Swapping residues in a nanobody against an Oceanirhabdus phosphoesterase

The target is a phosphoesterase from Oceanirhabdus, or possibly one domain of it: MKIAVLSDTHGNKSMMSRAVEKIQHCDVVIHLGDNDRDVEYLRRYIELPFHVVRGNCDFGSKAPNELLQHVGGKKILMTHGHKYNVKYSLMRLIYRGEEADADIILFGHTHAPMKEYNQNTLIMNPGSVGNPRMGPATIGLIEIKGEVIQSSIVEI

The starting binder is a 117-residue nanobody: QVQLVESGGGLVQAGDSLRLSCAASGRTSDINAMGWFRQAPGKERERVASIDYDIDDPDYADSVKGRFTISRDNAKRTLYLQMNTLKPEDTAVYYCAAVDLYDKTYWGQGTQVTVSS

A model of the two together, with the target as the first chain:
């Protein structure tokens, strides 16, 4: 199972097109919001299933602010992260992941890539496709092979 | 509840500037993000600019970047959109929007901006 993780695309069609080129080999796409409507643009060029959560700047969105889904046999908590104050601390998000028994926690909002483990739980921010704060635009890639999770942050 | 009232629209010529205001009232302390949207006749509503109160980082549509500036005055609970170098394609009804900490979206009634060539 190969998972593409995108966040904070902010309507930037040029950068989204570059991201599309990097994810054609994936099985599923996760979009973490800001802006969830960008999935409509991405779907024109990618025929893959999408999981979508809303960000805090997704005005009027009907997308959920959190998803808890099994993907590739792993439990993945998906959130933009604004409700957990991830700009200031990951503690509330980590607690939510422990409560949910998540194998993987995905968040956005900060526009800064991050990949860490808390015990056996992968915590990833893919960074921003459309508006990175420092450094290049990035995406996340996750590969699940049985019980093994491999992950990377990829510059686009 | 949050109520939003736009003002400052009007008829201007291409190249002119215009400043829109959005006054927020009610339970405004819970607002986490605000933005400006526009809708031209026969088109879908599109995002023009937004500001995330959490990280205080403005974001702009490509079509207005460099020409428009979003700003706020927290003391007056007012959001602004400074529109410079206006073009006929900027003609639309402009709407203010806000999202609170509970992800509820509030919309203003809109203000008309018309840019003649």

The site is mostly loops, including the target's Arg54 to Gly60 stretch, His10, His82, Lys83, His109, His111, Asn131 and Arg133, with Lys87 on a helix. The nanobody meets it with its binding loops (CDRs) and part of its framework. Numbering is sequential along each chain and follows no antibody scheme. Every structure and outcome here is a computer prediction, and none is measured.

The binder's Tyr102, in CDR3, has no lasting contact with the target. Would p.Tyr102Ser be worth keeping? Yes, predicted binding improves, and this becomes the running best. Serine only grazes the target's Lys83, so any benefit may come from shedding a bulky, idle ring.

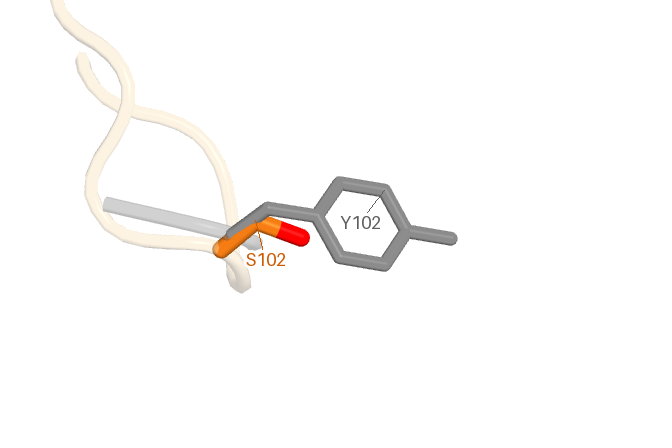
The p.Tyr102Ser swap, with the old side chain gray and the new one orange; target residues, blue in these close-ups, are too distant to appear. Dashes in these pictures mark polar contacts in a single prediction; the discussion ignores those that don't recur across predictions.

The binder's Ala98, in CDR3, brushes the target's Phe59. After p.Ala98Ser, how does it compare with the running best? It is predicted to bind comparably, and alanine stays. Serine makes the same faint contact, and its hydroxyl finds no partner on the target.

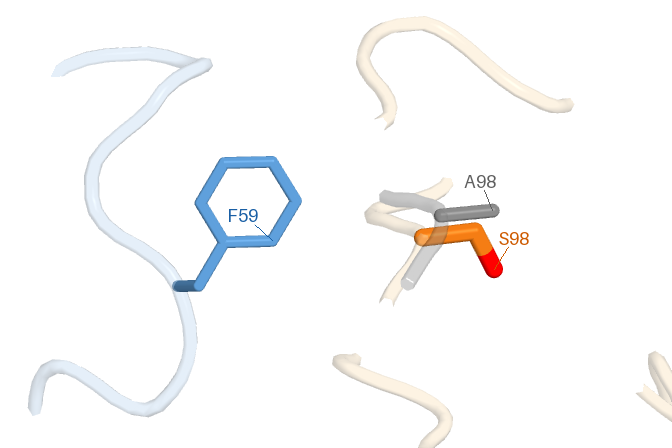
The p.Ala98Ser swap beside the target's Phe59.

The binder's Asp57, in CDR2, forms a salt bridge with the target's Arg133, while its Val99, in CDR3, rests against the target's Phe59. Are p.Asp57Ser and p.Val99Ile together harmful or helpful? They are helpful in the model, and both carry forward.

Ser57 only skims the target's Asn131 and Arg133, but the longer Ile99 reaches target Cys57 and Asp58 as well as Phe59. Elsewhere, binder Arg47 gains a hydrogen bond to the backbone of target His10, and binder Asp103 loses a salt bridge to target Arg54. Fuller packing may outweigh the lost charge pairs, though neither swap can be credited alone.

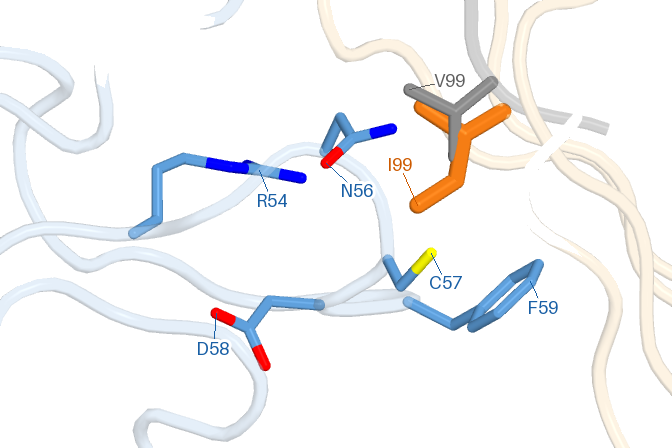
The p.Val99Ile swap among the target's Arg54, Asn56, Cys57, Asp58 and Phe59.

The binder's Asn32, in CDR1, lightly contacts the target's Asn56 and His82. Is p.Asn32Arg tolerated without loss of affinity? No, predicted affinity falls sharply, and the swap is dropped. Arginine presses against both residues and hydrogen-bonds to them, but binder Asp54 loses its packing against target His109, and binder Ile99 against target Asp58. The long side chain seems to make room by unsettling its neighbors.

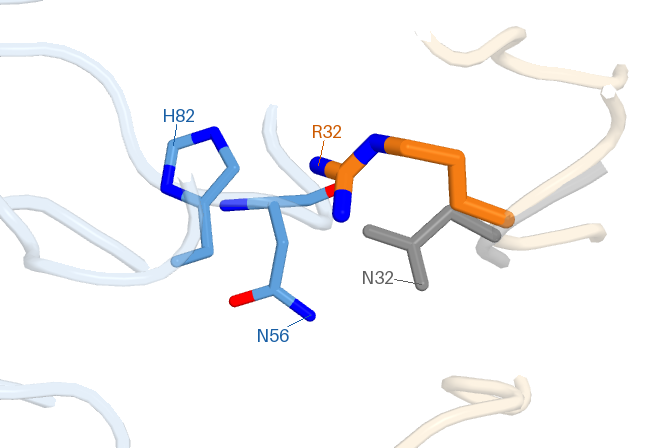
The p.Asn32Arg swap with the target's Asn56 and His82.

The binder's Ser57 skims the target's Asn131 and Arg133, and its Ile99 lies against target Cys57, Asp58 and Phe59. What is the expected effect of p.Ser57Pro with p.Ile99Val? They are expected to diminish binding greatly, so neither is kept.

Proline just grazes target Arg133, and valine retains only Phe59. The backbone hydrogen bond to Arg133 shifts from binder Ile55 to Asp56, and binder Asp103 trades its salt bridge with target Lys83 for one with Arg54. Proline may distort CDR2 and valine may underfill its space, but this step cannot separate the two.

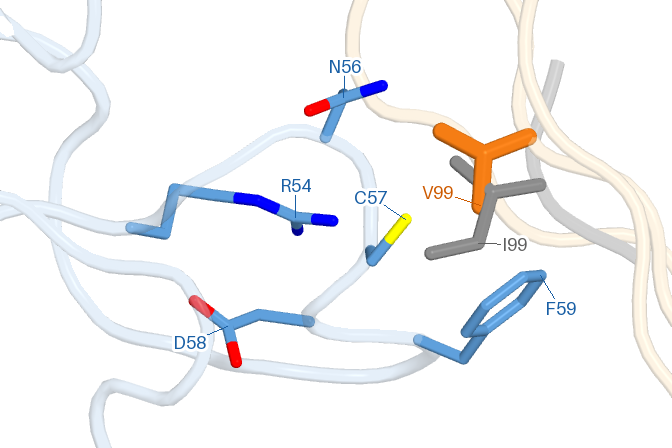
The p.Ile99Val swap near the target's Cys57, Asp58 and Phe59.

The binder's Asp54, in CDR2, sits against the target's His109 and hydrogen-bonds to it, while its backbone bonds to target Lys87. What does p.Asp54Tyr do to binding? It weakens predicted binding severely and is set aside. The model cannot place this variant reliably, so there are no new contacts to interpret. A large ring may simply not fit here.

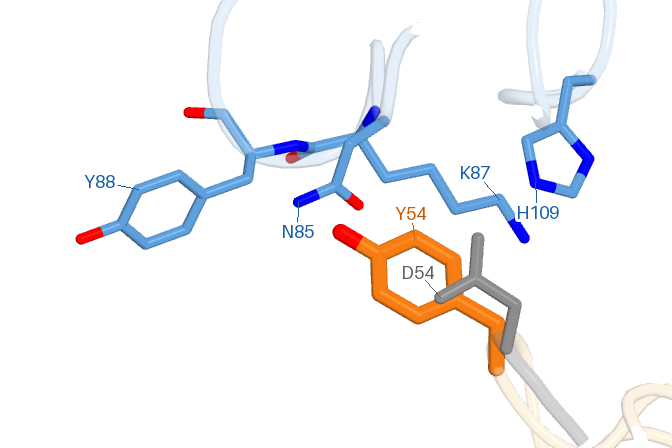
The p.Asp54Tyr swap with the target's Asn85, Lys87, Tyr88 and His109.

With binder Asp54 still bonded to target Lys87 and His109, would p.Asp54Glu be worth keeping? No, predicted binding declines, and aspartate stays. Glutamate preserves both hydrogen bonds but leans on Lys87 instead of His109. Binder Asp103 also settles against target His82 and loses its bond to target Asn65. The charge is unchanged, so the extra length is the likely problem.

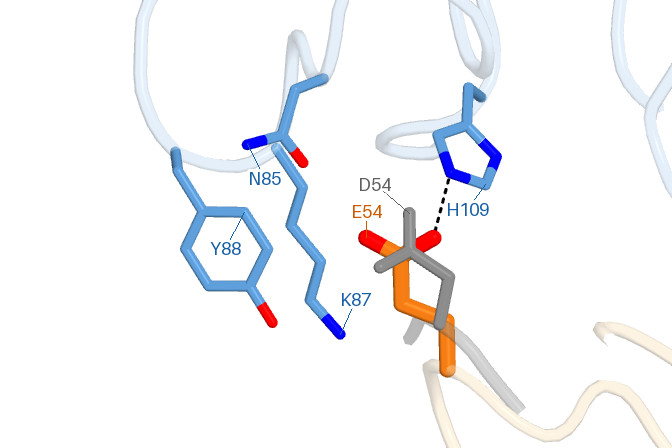
The p.Asp54Glu swap near the target's Lys87 and His109.

The binder's Pro58, in CDR2, has only a glancing contact with the target's Asn131. After p.Pro58Ile, how does it compare with the running best? It is predicted to bind better and takes over as the running best. Isoleucine's contact is just as faint, but binder Arg47 gains a hydrogen bond to target Asn35, and binder Asp103 rests against target His82. The benefit is probably indirect, perhaps because removing proline lets the backbone adjust.

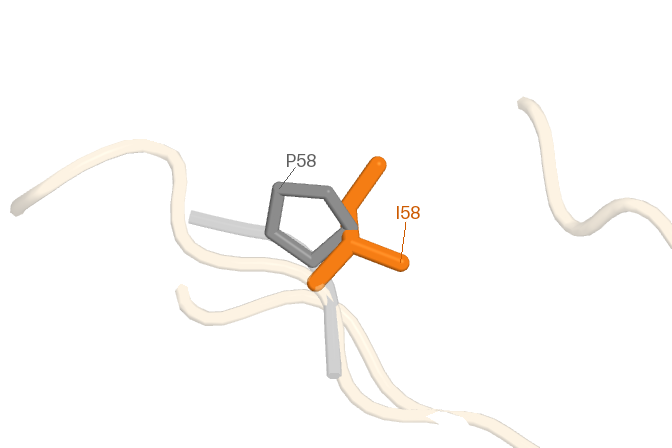
The p.Pro58Ile swap, with no target residue close enough to draw.

The binder's Lys104, in CDR3, makes no consistent contact with the target. Is p.Lys104Glu harmful or helpful? Neither, as the prediction is roughly neutral, and lysine remains. Glutamate also finds no steady partner, which probably explains why reversing the charge matters so little.

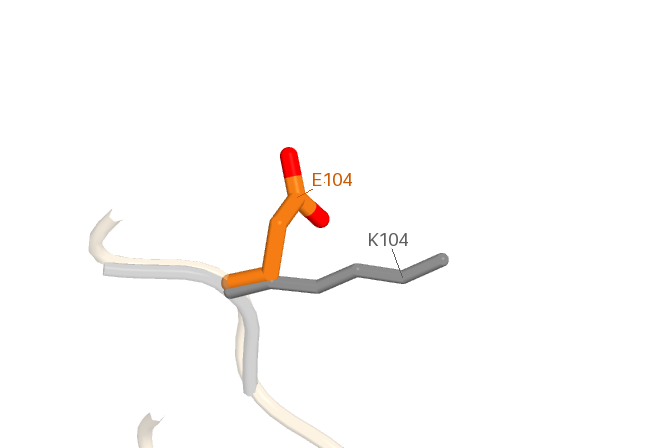
The p.Lys104Glu swap, with no target residue within drawing range.

The binder's Asp54 holds target His109 with its side chain and target Lys87 with its backbone. Is p.Asp54Ala tolerated without loss of affinity? No, much of the predicted affinity is lost, and the swap is discarded. Alanine keeps only the backbone bond. Binder Ile55 also comes away from His109, and binder Leu101 loses its backbone bond to target Lys83. Taken with tyrosine and glutamate, this suggests that the position needs both a carboxylate and aspartate's short reach.

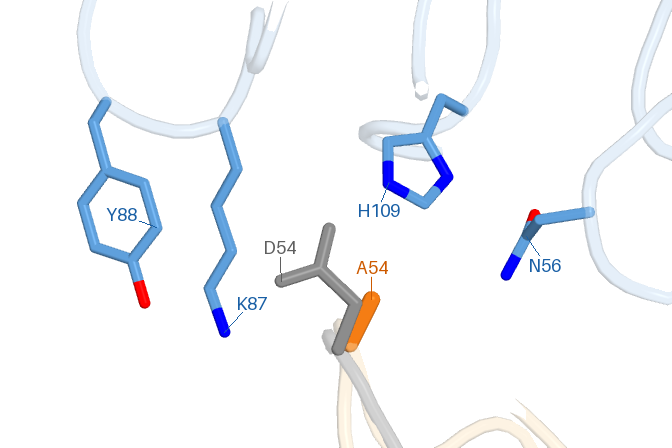
The p.Asp54Ala swap with the target's Asn56, Lys87, Tyr88 and His109.

In the binder's CDR3, the backbone of Leu101 bonds to the target's Lys83. Nearby, binder Asp103 nestles among target Arg54, His82 and Lys83, with hydrogen bonds to Asn65 and His82, a salt bridge to Lys83 and a backbone bond to Arg54. What should we expect from p.Leu101Ile with p.Asp103Ala? They are expected to diminish binding substantially, and both are dropped.

Ile101 merely brushes target Lys83, Ala103 retains only the Arg54 contacts, and binder Arg47 loses its bond to target His10. Stripping out the carboxylate's polar network is a plausible cause, although the isoleucine may share the blame.

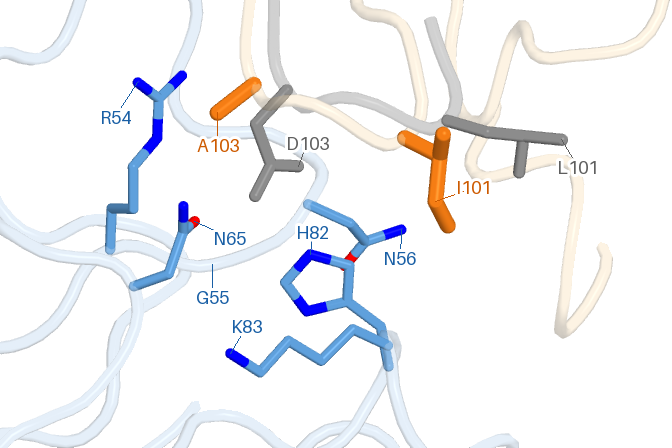
The p.Leu101Ile and p.Asp103Ala swaps near the target's Arg54, Asn65, His82 and Lys83.

In the running best, binder Ser57 now hydrogen-bonds to the target's Asn131. What does p.Ser57Thr do to binding? Predicted binding holds steady, and serine stays. Threonine gives up that bond for light contacts with target His111, Asn131 and Arg133, so the bond does not appear essential.

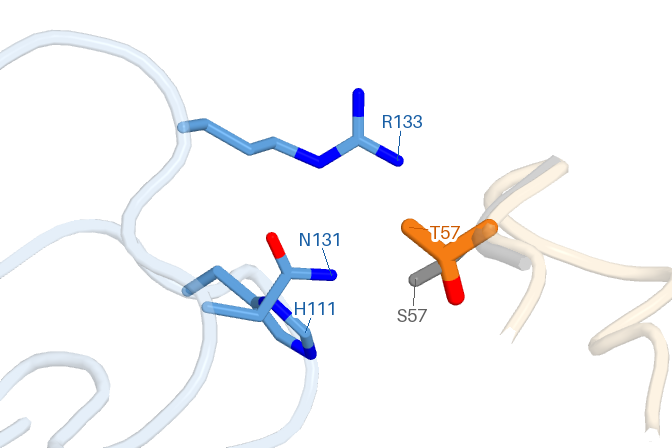
The p.Ser57Thr swap with the target's His111, Asn131 and Arg133.

The binder's Ile55, in CDR2, fits against the target's Lys87, His109 and His111, and its backbone bonds to target Arg133. Would p.Ile55His be worth keeping? No, predicted binding declines, so isoleucine remains.

Histidine lies against target His109 and bonds to its backbone, but loses the other partners. Binder Ser57 also lets go of target Asn131, and binder Glu44 comes near the like-charged target Glu40. A flat, polar ring probably fills this space less well than a branched hydrocarbon.

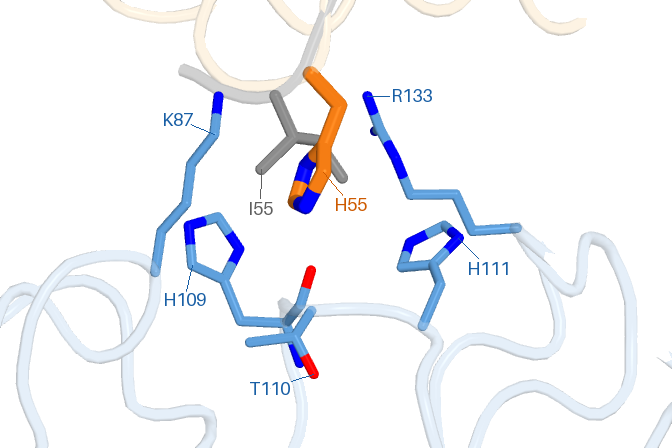
The p.Ile55His swap among the target's Lys87, His109, His111 and Arg133.

The binder's Thr105, in CDR3, lies against the target's Phe59 and Gly60 and hydrogen-bonds to the Gly60 backbone. After p.Thr105Ile, how does it compare with the running best? It is predicted to bind far worse, and threonine stays.

Isoleucine has no hydroxyl and keeps only the Phe59 contact. Binder Arg47, Ser50 and Ile99 also lose contacts with target His10, Phe59 and Cys57, respectively. Threonine's small size and hydrogen bond may help seat this whole patch.

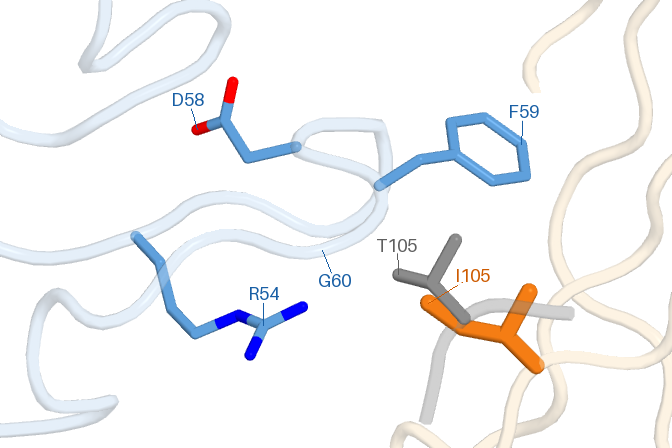
The p.Thr105Ile swap with the target's Arg54, Asp58, Phe59 and Gly60.

The binder's Asn32 now just grazes the target's Asn56. Is p.Asn32Tyr harmful or helpful? It is very harmful in the model and is not kept. Tyrosine presses against target Asn56 and His82 and bonds to the His82 backbone, while binder Asp103 loses its packing against His82. As with arginine, a bulky newcomer seems to gain contacts at the expense of more useful ones.

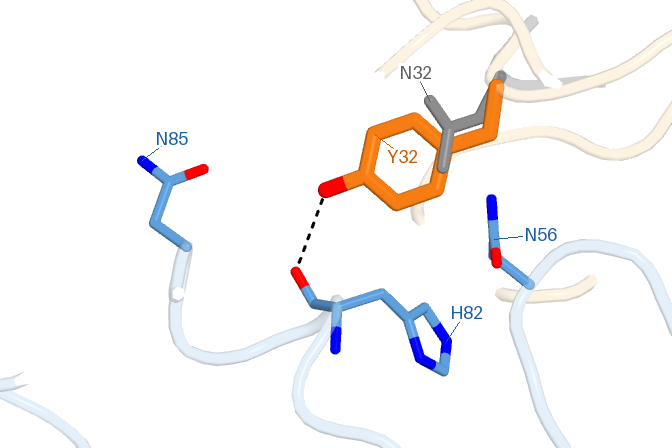
The p.Asn32Tyr swap with the target's Asn56, His82 and Asn85.

The best design overall carries p.Asp57Ser, p.Pro58Ile, p.Val99Ile and p.Tyr102Ser. It is predicted to bind far better than the start, with a confidently modelled interface, and its sequence is: QVQLVESGGGLVQAGDSLRLSCAASGRTSDINAMGWFRQAPGKERERVASIDYDIDSIDYADSVKGRFTISRDNAKRTLYLQMNTLKPEDTAVYYCAAIDLSDKTYWGQGTQVTVSS

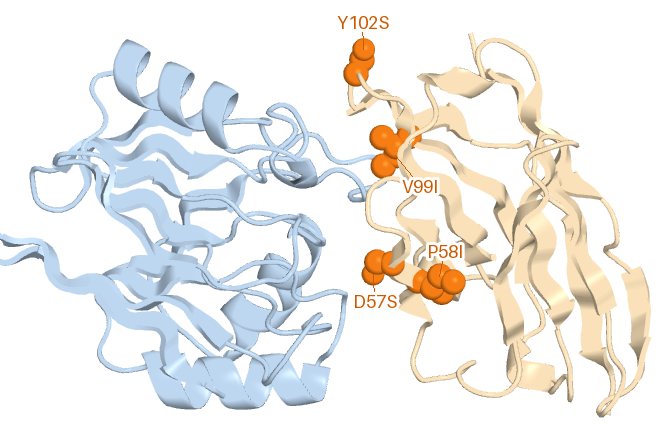
The whole final complex, with the target pale blue, the binder pale orange and side chains that differ from the start as orange spheres.

For this target, the predictions favor a snug, largely nonpolar cradle around its Phe59, formed by binder Phe37, Ser50, Ala97, Ile99, Thr105 and Trp107. Within it, threonine at 105 supplies a hydroxyl for the target's Gly60 backbone, and isoleucine at 99 extends the packing, though Ile99 is only ever tested alongside another swap.

Around that cradle, the predictions favor a short acid at binder position 54 for target His109, and a branched hydrophobic residue at 55 for target Lys87, His109 and His111. An acid at binder position 103, facing target Asn65, His82 and Lys83, is probably important too. The binder's Arg47, Asp52 and Asp59 add hydrogen bonds but go untested.

At the binder's margins, the predictions prefer serine to tyrosine at 102 and isoleucine to proline at 58, accept serine or threonine at 57, and are indifferent to the swaps tried at 98 and 104. They argue against bulk at 32, replacing the aspartate at 54, histidine at 55 and isoleucine at 105, and they cast doubt on proline at 57. Above all, they favor preserving the surrounding fit over adding contacts at any one residue.